Substitutions in a minibinder against a Chloroflexota peptidase A2 domain-containing protein

The target was a peptidase A2 domain-containing protein from a Chloroflexota bacterium.

Target sequence: MYRFDNVSKPPAPYLAVVVRHPHTRAEIRIAAKLDTGAAKSVIPSSVVATLNLETMGSLSARGFNQAIDTYPVYYVELEVADLKLPMLPVIALPRQDMLLGRDILNYFIITLDGKAGAFEMHDP

Starting sequence of the 77-residue binder: QEEFEFKLNFKPSKAGLKSLKKLIKFMKKNIEEFKKKDGKRYPLYFENMKEFLEALEKKFKELEKELKELKKKKKKQ

Backbone model:
């Protein structure tokens, strides 16, 4: 059982995760927000610097107006709700928290109870 | 909402091939370890890891071909 956090207004579902460099094993514990609207998970740019992550590739996205945005991709190990996911591809943005996108959320049964300000993440 | 295209950034050089070969070996180890612990529990993630390995191996073959073509161009001068 997890609680919504007041970091966002209105409150949002957050939990602590561990992000780890796949080779050096350096790690950091950060807050991560559940974001069903995101197809890809996002780490803070500060985590890239802190863990000295190196990009191994890039991801390009094409909008309807022909604009192409290119983002560097990093590979991390992620620990979330007792699940260890090796070599997870993530992008980095200038944020203070991680976004858990559907690339992670789809491995859980998630119950959001906004009235109670609580949520569950089940890995049956 | 948008289509995504992923591209690997490795150089067509001896150093780039060595780095990519090292990554392929590392990924094979991670796939074996994940298979033993969690592969049956998370089959989609296991498939994603295998797809990434396939992309790495395909890129390695592309870089080998590019390096051979670069060597041919240097011999033509």
């Amino acid at each position: 059982m997890y609680r919504f956090d007041n970091v966002s207004k209105p409150p949002a579902p957050y939990l602590a995760v561990v992000v780890r460099h796949p080779h050096t094993r350096a790690e950091i514990r950060i807050a991560a927000k559940l974001d069903t609207g995101a197809a890809k998970s996002v780490i803070p740019s500060s985590v890239v610097a802190t863990l000295n992550l190196e990009t191994m590739g890039s991801l390009s996205a094409r909008g309807f107006n022909q604009a192409i945005d290119t983002y560097p991709v990093y590979y991390v190990e992620l620990e979330v709700a007792d699940l260890k996911l090796p070599m997870l591809p993530v992008i980095a943005l200038p944020r203070q928290d991680m976004l858990l996108g559907r690339d992670i959320l789809n491995y859980f049964i998630i119950t959001l109870d906004g009235k109670a300000g609580a949520f569950e993440m089940h890995d049956p | 909402q948008e289509e995504f295209e992923f591209k690997l950034n490795f150089k067509p050089s001896k150093a780039g091939l060595k780095s990519l070969k090292k990554l392929i070996k590392f990924m094979k180890k991670n796939i074996e370890e994940f298979k033993k612990k969690d592969g049956k529990r998370y089959p989609l993630y296991f498939e994603n890891m295998k797809e990434f390995l396939e992309a790495l191996e395909k890129k390695f073959k592309e870089l080998e071909k590019e390096l051979k073509e670069l060597k041919k161009k240097k011999k033509k001068q």

All structures and binding outcomes described here were predicted, and none was measured.

Phe6→Trp in the binder was predicted to cause a large impairment of binding relative to the starting design. Phe6, in a loop near the N-terminus, had rested against the target's Gly57, Ser58, Val73 and Tyr75. The variant could not be placed reliably, suggesting that the larger indole did not fit there in the starting pose. The starting design remained the parent sequence.

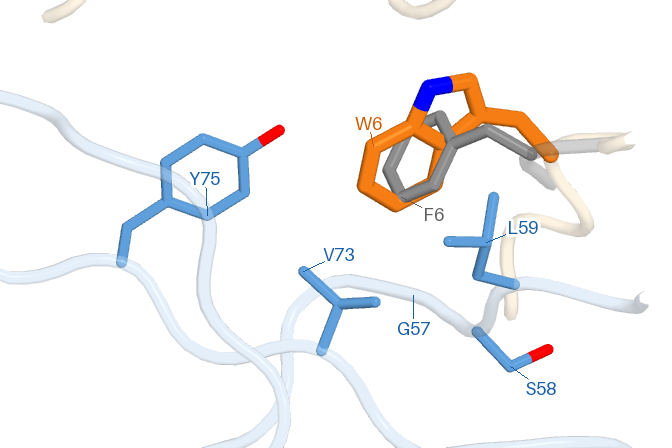
Phe6→Trp near target Gly57, Ser58, Val73 and Tyr75, with the old side chain in gray, the new one in orange and target residues in blue. Each close-up shows one of several predicted models, with close polar atoms joined by dashes; the description keeps to bonds found in a majority of the models.

For Phe6→Trp/Phe10→Met, the computed binding outlook was strongly negative. The binder's loop residue Phe10 had only grazed target Met56. Exchanging it for a more flexible side chain did not rescue the tryptophan, and the complex again lacked a well-defined arrangement.

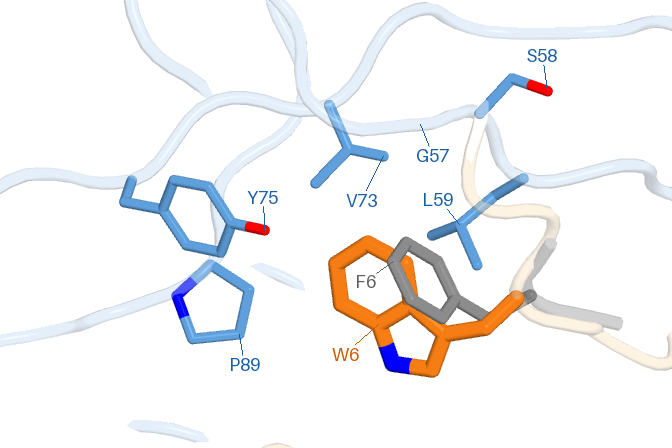
Phe6→Trp with target Gly57, Ser58, Leu59, Val73, Tyr75 and Pro89.

With Leu23→Arg/Arg41→Met/Phe52→Arg applied, predicted binding was greatly reduced. Leu23 in the binder's first helix and Phe52 in its second had covered target Met56 and Tyr75, respectively, while Arg41 had formed a salt bridge with target Asp123. No dependable pose remained. Placing charges at two hydrophobic contacts and removing an ion pair could each have contributed.

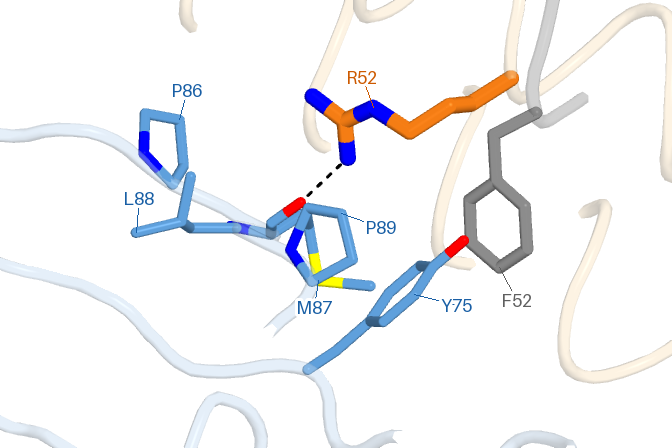
Phe52→Arg beside target Tyr75 and Pro86 to Pro89.

Asn48→Asp was predicted to bind far more weakly than the parent sequence. Asn48, in the second helix, had made only marginal contact with target Tyr107, yet a side chain of nearly the same shape left the binder without a reliable placement. The added negative charge may have been responsible, but the contacts did not explain so large an effect.

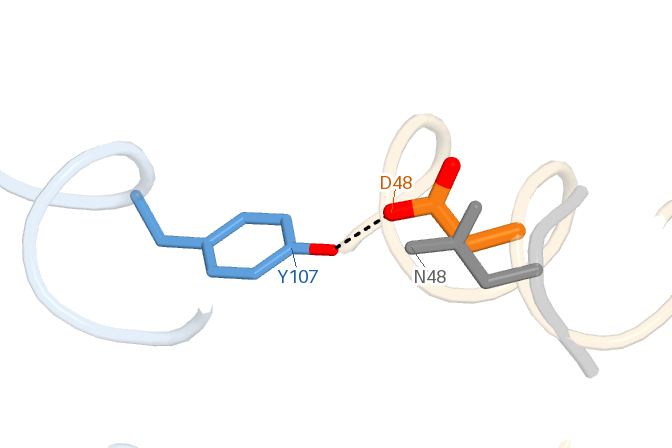
Asn48→Asp next to target Tyr107.

Tyr45→Met/Phe52→Glu produced a severe impairment in modelled binding. From the second helix, Tyr45 had lain against target Leu85 and Tyr107 and hydrogen-bonded to the backbone of target Pro86, while Phe52 had met target Tyr75. The variant had no settled pose, plausibly because methionine lacked both the ring and the hydroxyl, and glutamate put a charge against an aromatic surface.

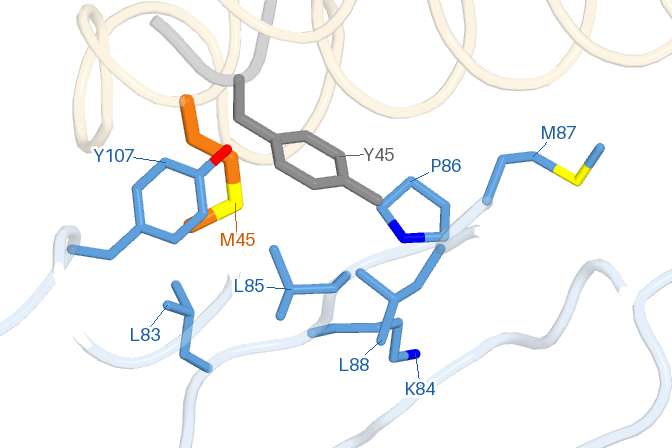
Tyr45→Met among target Leu83 to Leu88 and Tyr107.

The predicted outlook for Glu5→Tyr/Phe6→Trp was very unfavorable. The binder's loop residue Glu5 had paired with target Ser60 through a main-chain hydrogen bond, which tyrosine could in principle also make. No credible complex emerged, and since Phe6→Trp alone had done the same, the tyrosine's own effect could not be judged.

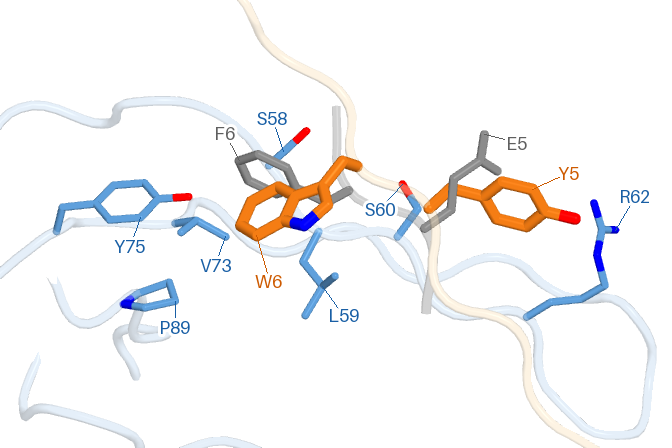
Glu5→Tyr/Phe6→Trp near target Ser58, Ser60, Arg62, Val73 and Tyr75.

With Phe26→Trp/Leu44→Asp applied, binding was expected to be roughly maintained. In the first helix, Trp26 kept the contacts with target Pro22, His23 and Met87 and also reached His21 and Met56. Binder position 44, in the second helix, stayed at the fringe of target Tyr107. The pose shifted, with binder Asn9 gaining a backbone hydrogen bond to target Ser58 and binder Glu5 losing its bond to target Ser60. Gains and losses may have cancelled, and the variant was not carried forward.

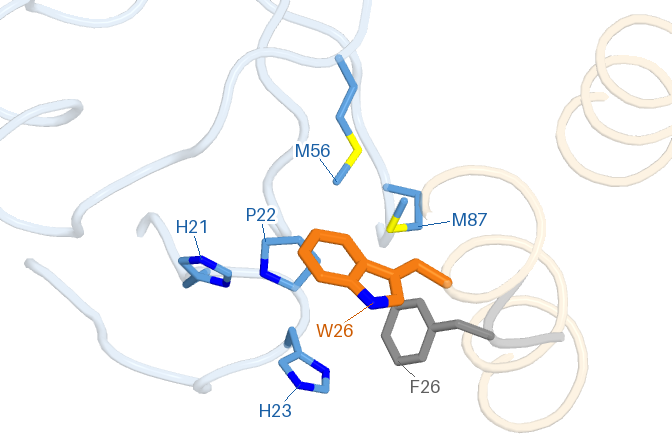
Phe26→Trp against target His21, Pro22, His23, Met56 and Met87.

For Asn9→Tyr/Leu23→Arg/Phe26→Lys, computed binding was much weaker than that of the parent sequence. Asn9, in the binder's strand, had paired with the backbone of target Met56, and binder Leu23 and Phe26 had together covered target Met56, Pro22, His23 and Met87. Two positive charges probably suited this largely nonpolar patch poorly, although the tyrosine could also have contributed to the loss of a defined pose.

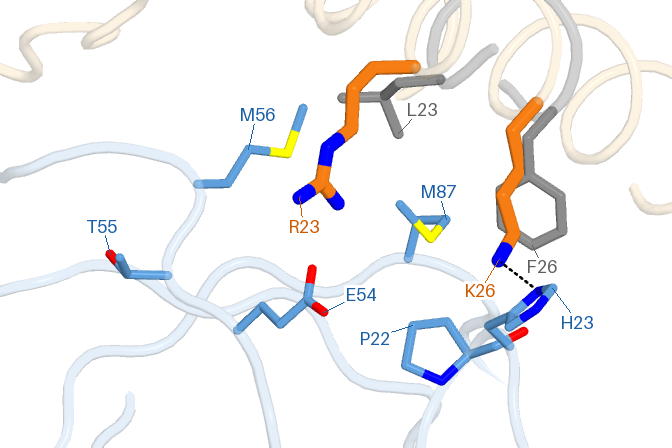
Leu23→Arg/Phe26→Lys facing target Pro22, His23, Met56 and Met87.

Glu2→Met/Asp38→Pro/Arg41→Trp gave a large predicted impairment. The binder's loop residue Glu2 and first-helix residue Asp38 had only brushed target Arg62 and Lys84, respectively, whereas Arg41 had bonded to the target's C-terminal Asp123 and Pro124. The variant's placement was uncertain. Proline may have distorted the helix, and tryptophan could not replace the salt bridge.

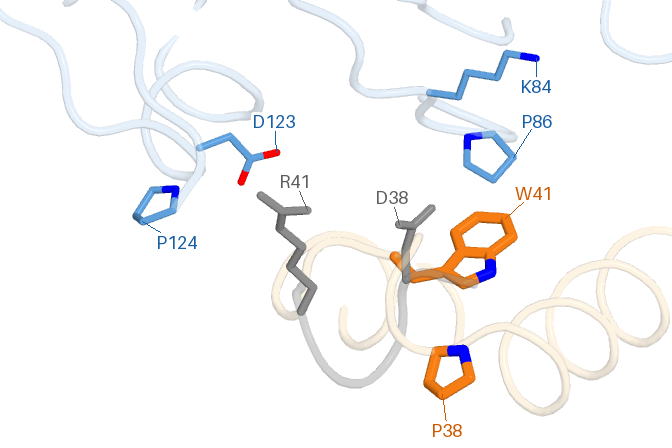
Asp38→Pro/Arg41→Trp laid onto the parent sequence's pose, with target Lys84, Pro86, Asp123 and Pro124.

For Arg41→His, the modelled binding outlook was negative. The shorter, mostly neutral histidine made no persistent contact, giving up the salt bridge to target Asp123 and the hydrogen bonds to the backbone of Asp123 and Pro124. Elsewhere, binder Phe6 traded target Tyr75 for Leu59, and binder Leu44 settled against target Tyr107. Arginine's reach and charge therefore appeared useful in this pose.

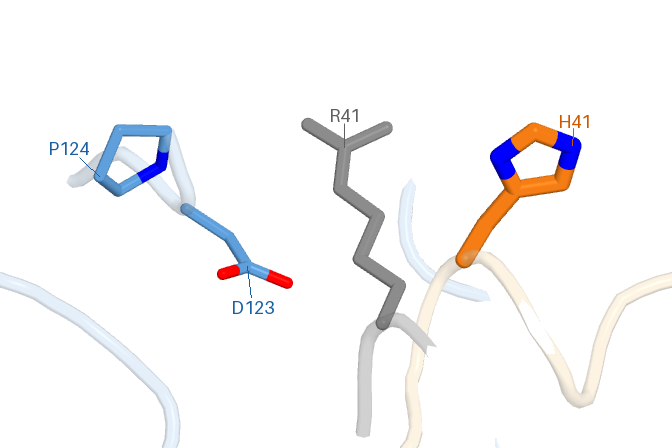
Arg41→His with target Asp123 and Pro124.

With Leu44→Ile applied, predicted binding was reduced. Both side chains only skimmed target Tyr107, so the contacts offered no explanation. One possibility was that the β-branched isoleucine sat less comfortably in the binder's second helix.

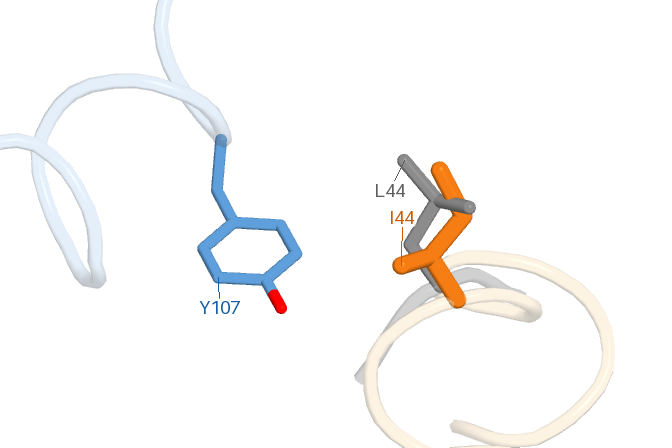
Leu44→Ile near target Tyr107.

Glu2→Val/Tyr45→Phe was computed to weaken binding sharply relative to the parent sequence. Binder Glu2 had been peripheral, near target Arg62. Phenylalanine preserved the ring that had met target Leu85 and Tyr107 but removed the hydroxyl, the likely donor to the backbone of target Pro86. That loss may explain why no reliable pose was found, though it was not tested alone.

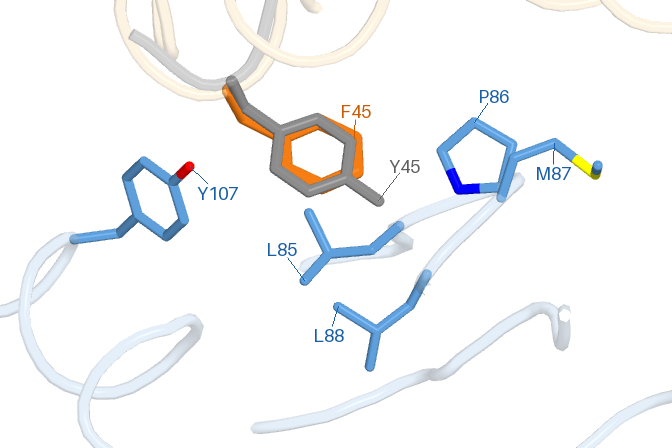
Tyr45→Phe beside target Leu85, Pro86, Met87, Leu88 and Tyr107.

Asn9→Val/Tyr42→Met gave a predicted improvement in binding. The backbone partner of binder position 9 changed from target Met56 to Ser58, and binder Glu5 lost its bond to target Ser60, indicating a new strand register. As the pose shifted, binder Phe6 left target Gly57 and gained Lys40 and Leu59. In the loop between the helices, Tyr42 had contacted target Leu83 and Tyr107 and hydrogen-bonded to Asp123, whereas Met42 lay against target Leu83 and Leu85. Valine's preference for strands and methionine's flexible fit against leucines could both have helped. This variant became the parent sequence.

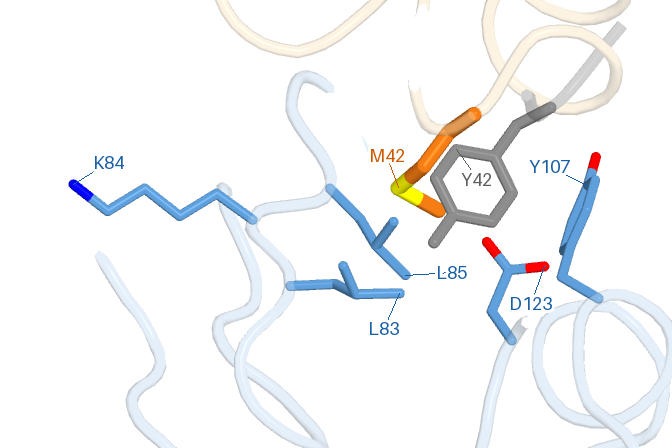
Tyr42→Met among target Leu83, Lys84, Leu85, Tyr107 and Asp123.

The computed outlook for Lys7→Arg/Phe10→Met/Asn30→Gly was strongly negative against the new parent sequence. In the binder, strand residue Lys7 had paired with the backbone of target Ser60, Phe10 had covered target Met56 and Gly57, and first-helix Asn30 had met target Met87. All three positions were left with only glancing contacts, and binder Lys22 moved from target Glu54 to Met56. Loosening at several sites probably accounted for the result, and glycine may also have destabilized the helix.

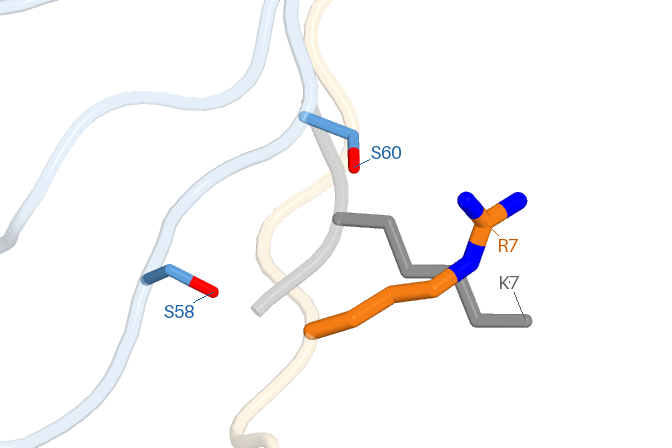
Lys7→Arg alongside target Ser58 and Ser60.

With Glu3→Asn/Phe6→Trp/Leu44→Lys applied, predicted binding was enhanced. Trp6 retained the phenylalanine's contacts with target Lys40, Leu59 and Ala61 and added Tyr71. The earlier shift in pose had apparently brought this position to a site with room for an indole. The binder's loop position 3 stayed peripheral, now near target Phe64 instead of Arg62, and Lys44 leaned on target Tyr107 as leucine had, presumably through its aliphatic stem. No substitution could be credited separately, and all three entered the parent sequence.

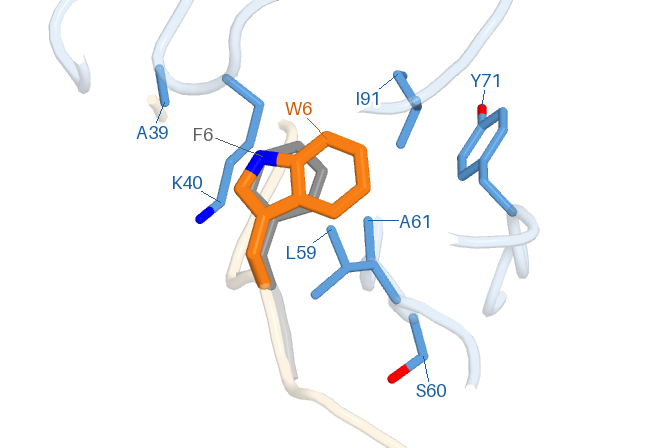
Phe6→Trp with target Lys40, Leu59, Ala61, Tyr71 and Ile91.

Lys37→Asn was predicted to improve binding relative to the parent sequence. Neither residue at this first-helix position made lasting contact with the target, and the only gain was between binder Lys22 and target Met56. The effect was presumably indirect, as the local contacts did not account for it. The substitution was carried forward.

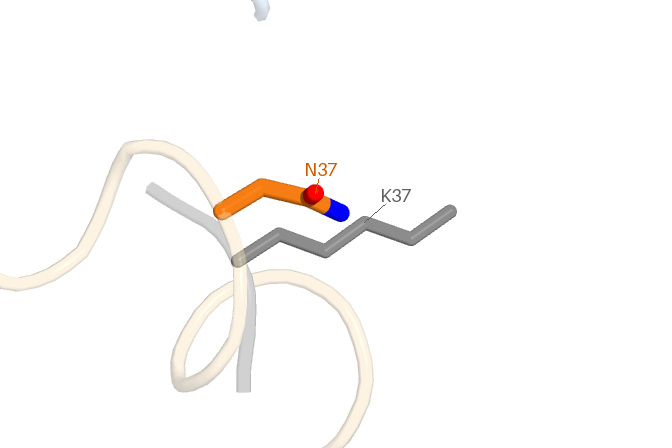
Lys37→Asn, with no target residue close enough to be drawn.

Met27→Ala/Phe34→Tyr/Arg41→Gln led to an impairment in modelled binding. All three lay in the first helix. Ala27 still touched target Met87, and Tyr34 kept the contact with target Pro86 while adding a hydrogen bond to the backbone of Lys84. However, Gln41 lost the contact that arginine now made with target Leu83, and binder Asn30 left target Pro86. The shorter side chains at 27 and 41 may have cost more than the new bond and added packing elsewhere supplied. The parent sequence was retained.

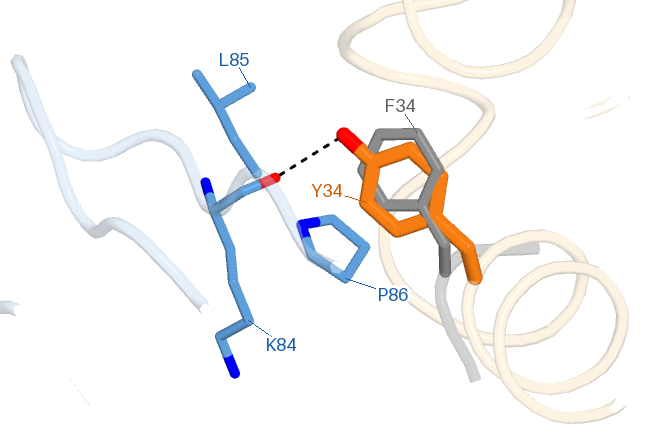
Phe34→Tyr next to target Lys84, Leu85 and Pro86.

For Val9→Phe/Tyr45→Phe, the predicted binding outlook was negative. Phe9 preserved the backbone pairing with target Ser58. Phe45 stayed against target Leu85, Pro86 and Tyr107 and reached Leu88, but lost the hydrogen bond to Pro86. Binder Lys22, Lys44 and Met49 also parted from target Met56, Tyr107 and Met87, respectively. The missing hydroxyl was again a plausible cause, though the bulkier strand residue could have contributed, and neither substitution was kept.

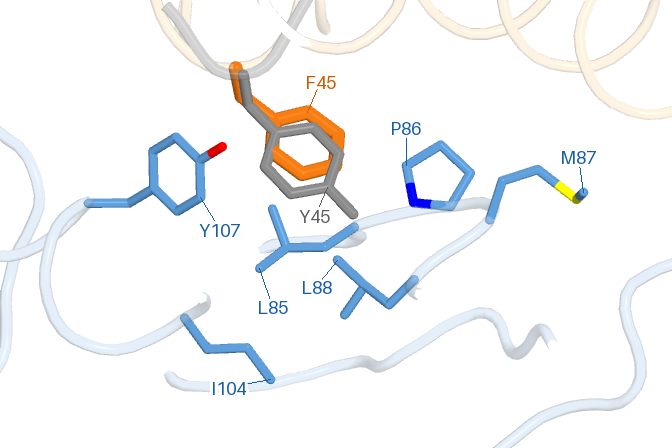
Tyr45→Phe among target Leu85, Pro86, Leu88, Ile104 and Tyr107.

The best design overall carried Glu3→Asn/Phe6→Trp/Asn9→Val/Lys37→Asn/Tyr42→Met/Leu44→Lys. Its interface was modelled with confidence, and it was predicted to bind far better than the starting design.

Final sequence: QENFEWKLVFKPSKAGLKSLKKLIKFMKKNIEEFKKNDGKRMPKYFENMKEFLEALEKKFKELEKELKELKKKKKKQ

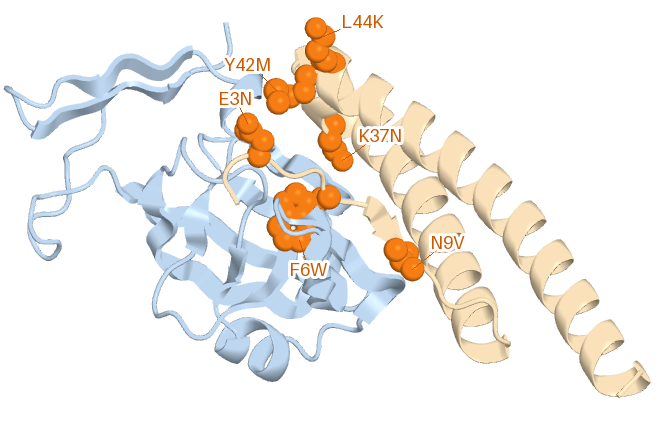
The whole final complex, with the target in pale blue, the binder in pale orange and the side chains that differ from the start as orange spheres.

Taken together, the predictions favored a binder strand that paired through residues 7 and 9 with the backbone of target Ser60 and Ser58. The preferred design had valine at 9 and phenylalanine at 10, the latter over target Met56 and Gly57. Tryptophan at binder position 6 was accepted only once that position faced target Lys40, Leu59 and Ala61, within reach of Tyr71, so the suitable ring size appeared to depend on the pose.

On the helices, the predictions favored mostly hydrophobic side chains. Binder Leu23, Phe26, Met27, Phe34, Met49 and Phe52 covered the target surface formed by Met56, Tyr75, Pro86 and Met87, while Met42 in the connecting loop met target Leu83, Leu85 and Tyr107. Tyrosine was preferred at binder position 45, where it offered both a ring and a hydrogen bond to target Pro86. Around this core, binder Lys22 formed a salt bridge with target Glu54, a long arginine at 41 reached target Leu83, and a neutral asparagine at 48 hydrogen-bonded to target Tyr107.

The predictions disfavored histidine at binder position 41, isoleucine at 44 and aspartate at 48, each tested alone in the starting design. On the less direct evidence of combined substitutions, they also argued against charges at 23, 26 and 52, glycine or proline within the first helix, and removal of the Tyr45 hydroxyl.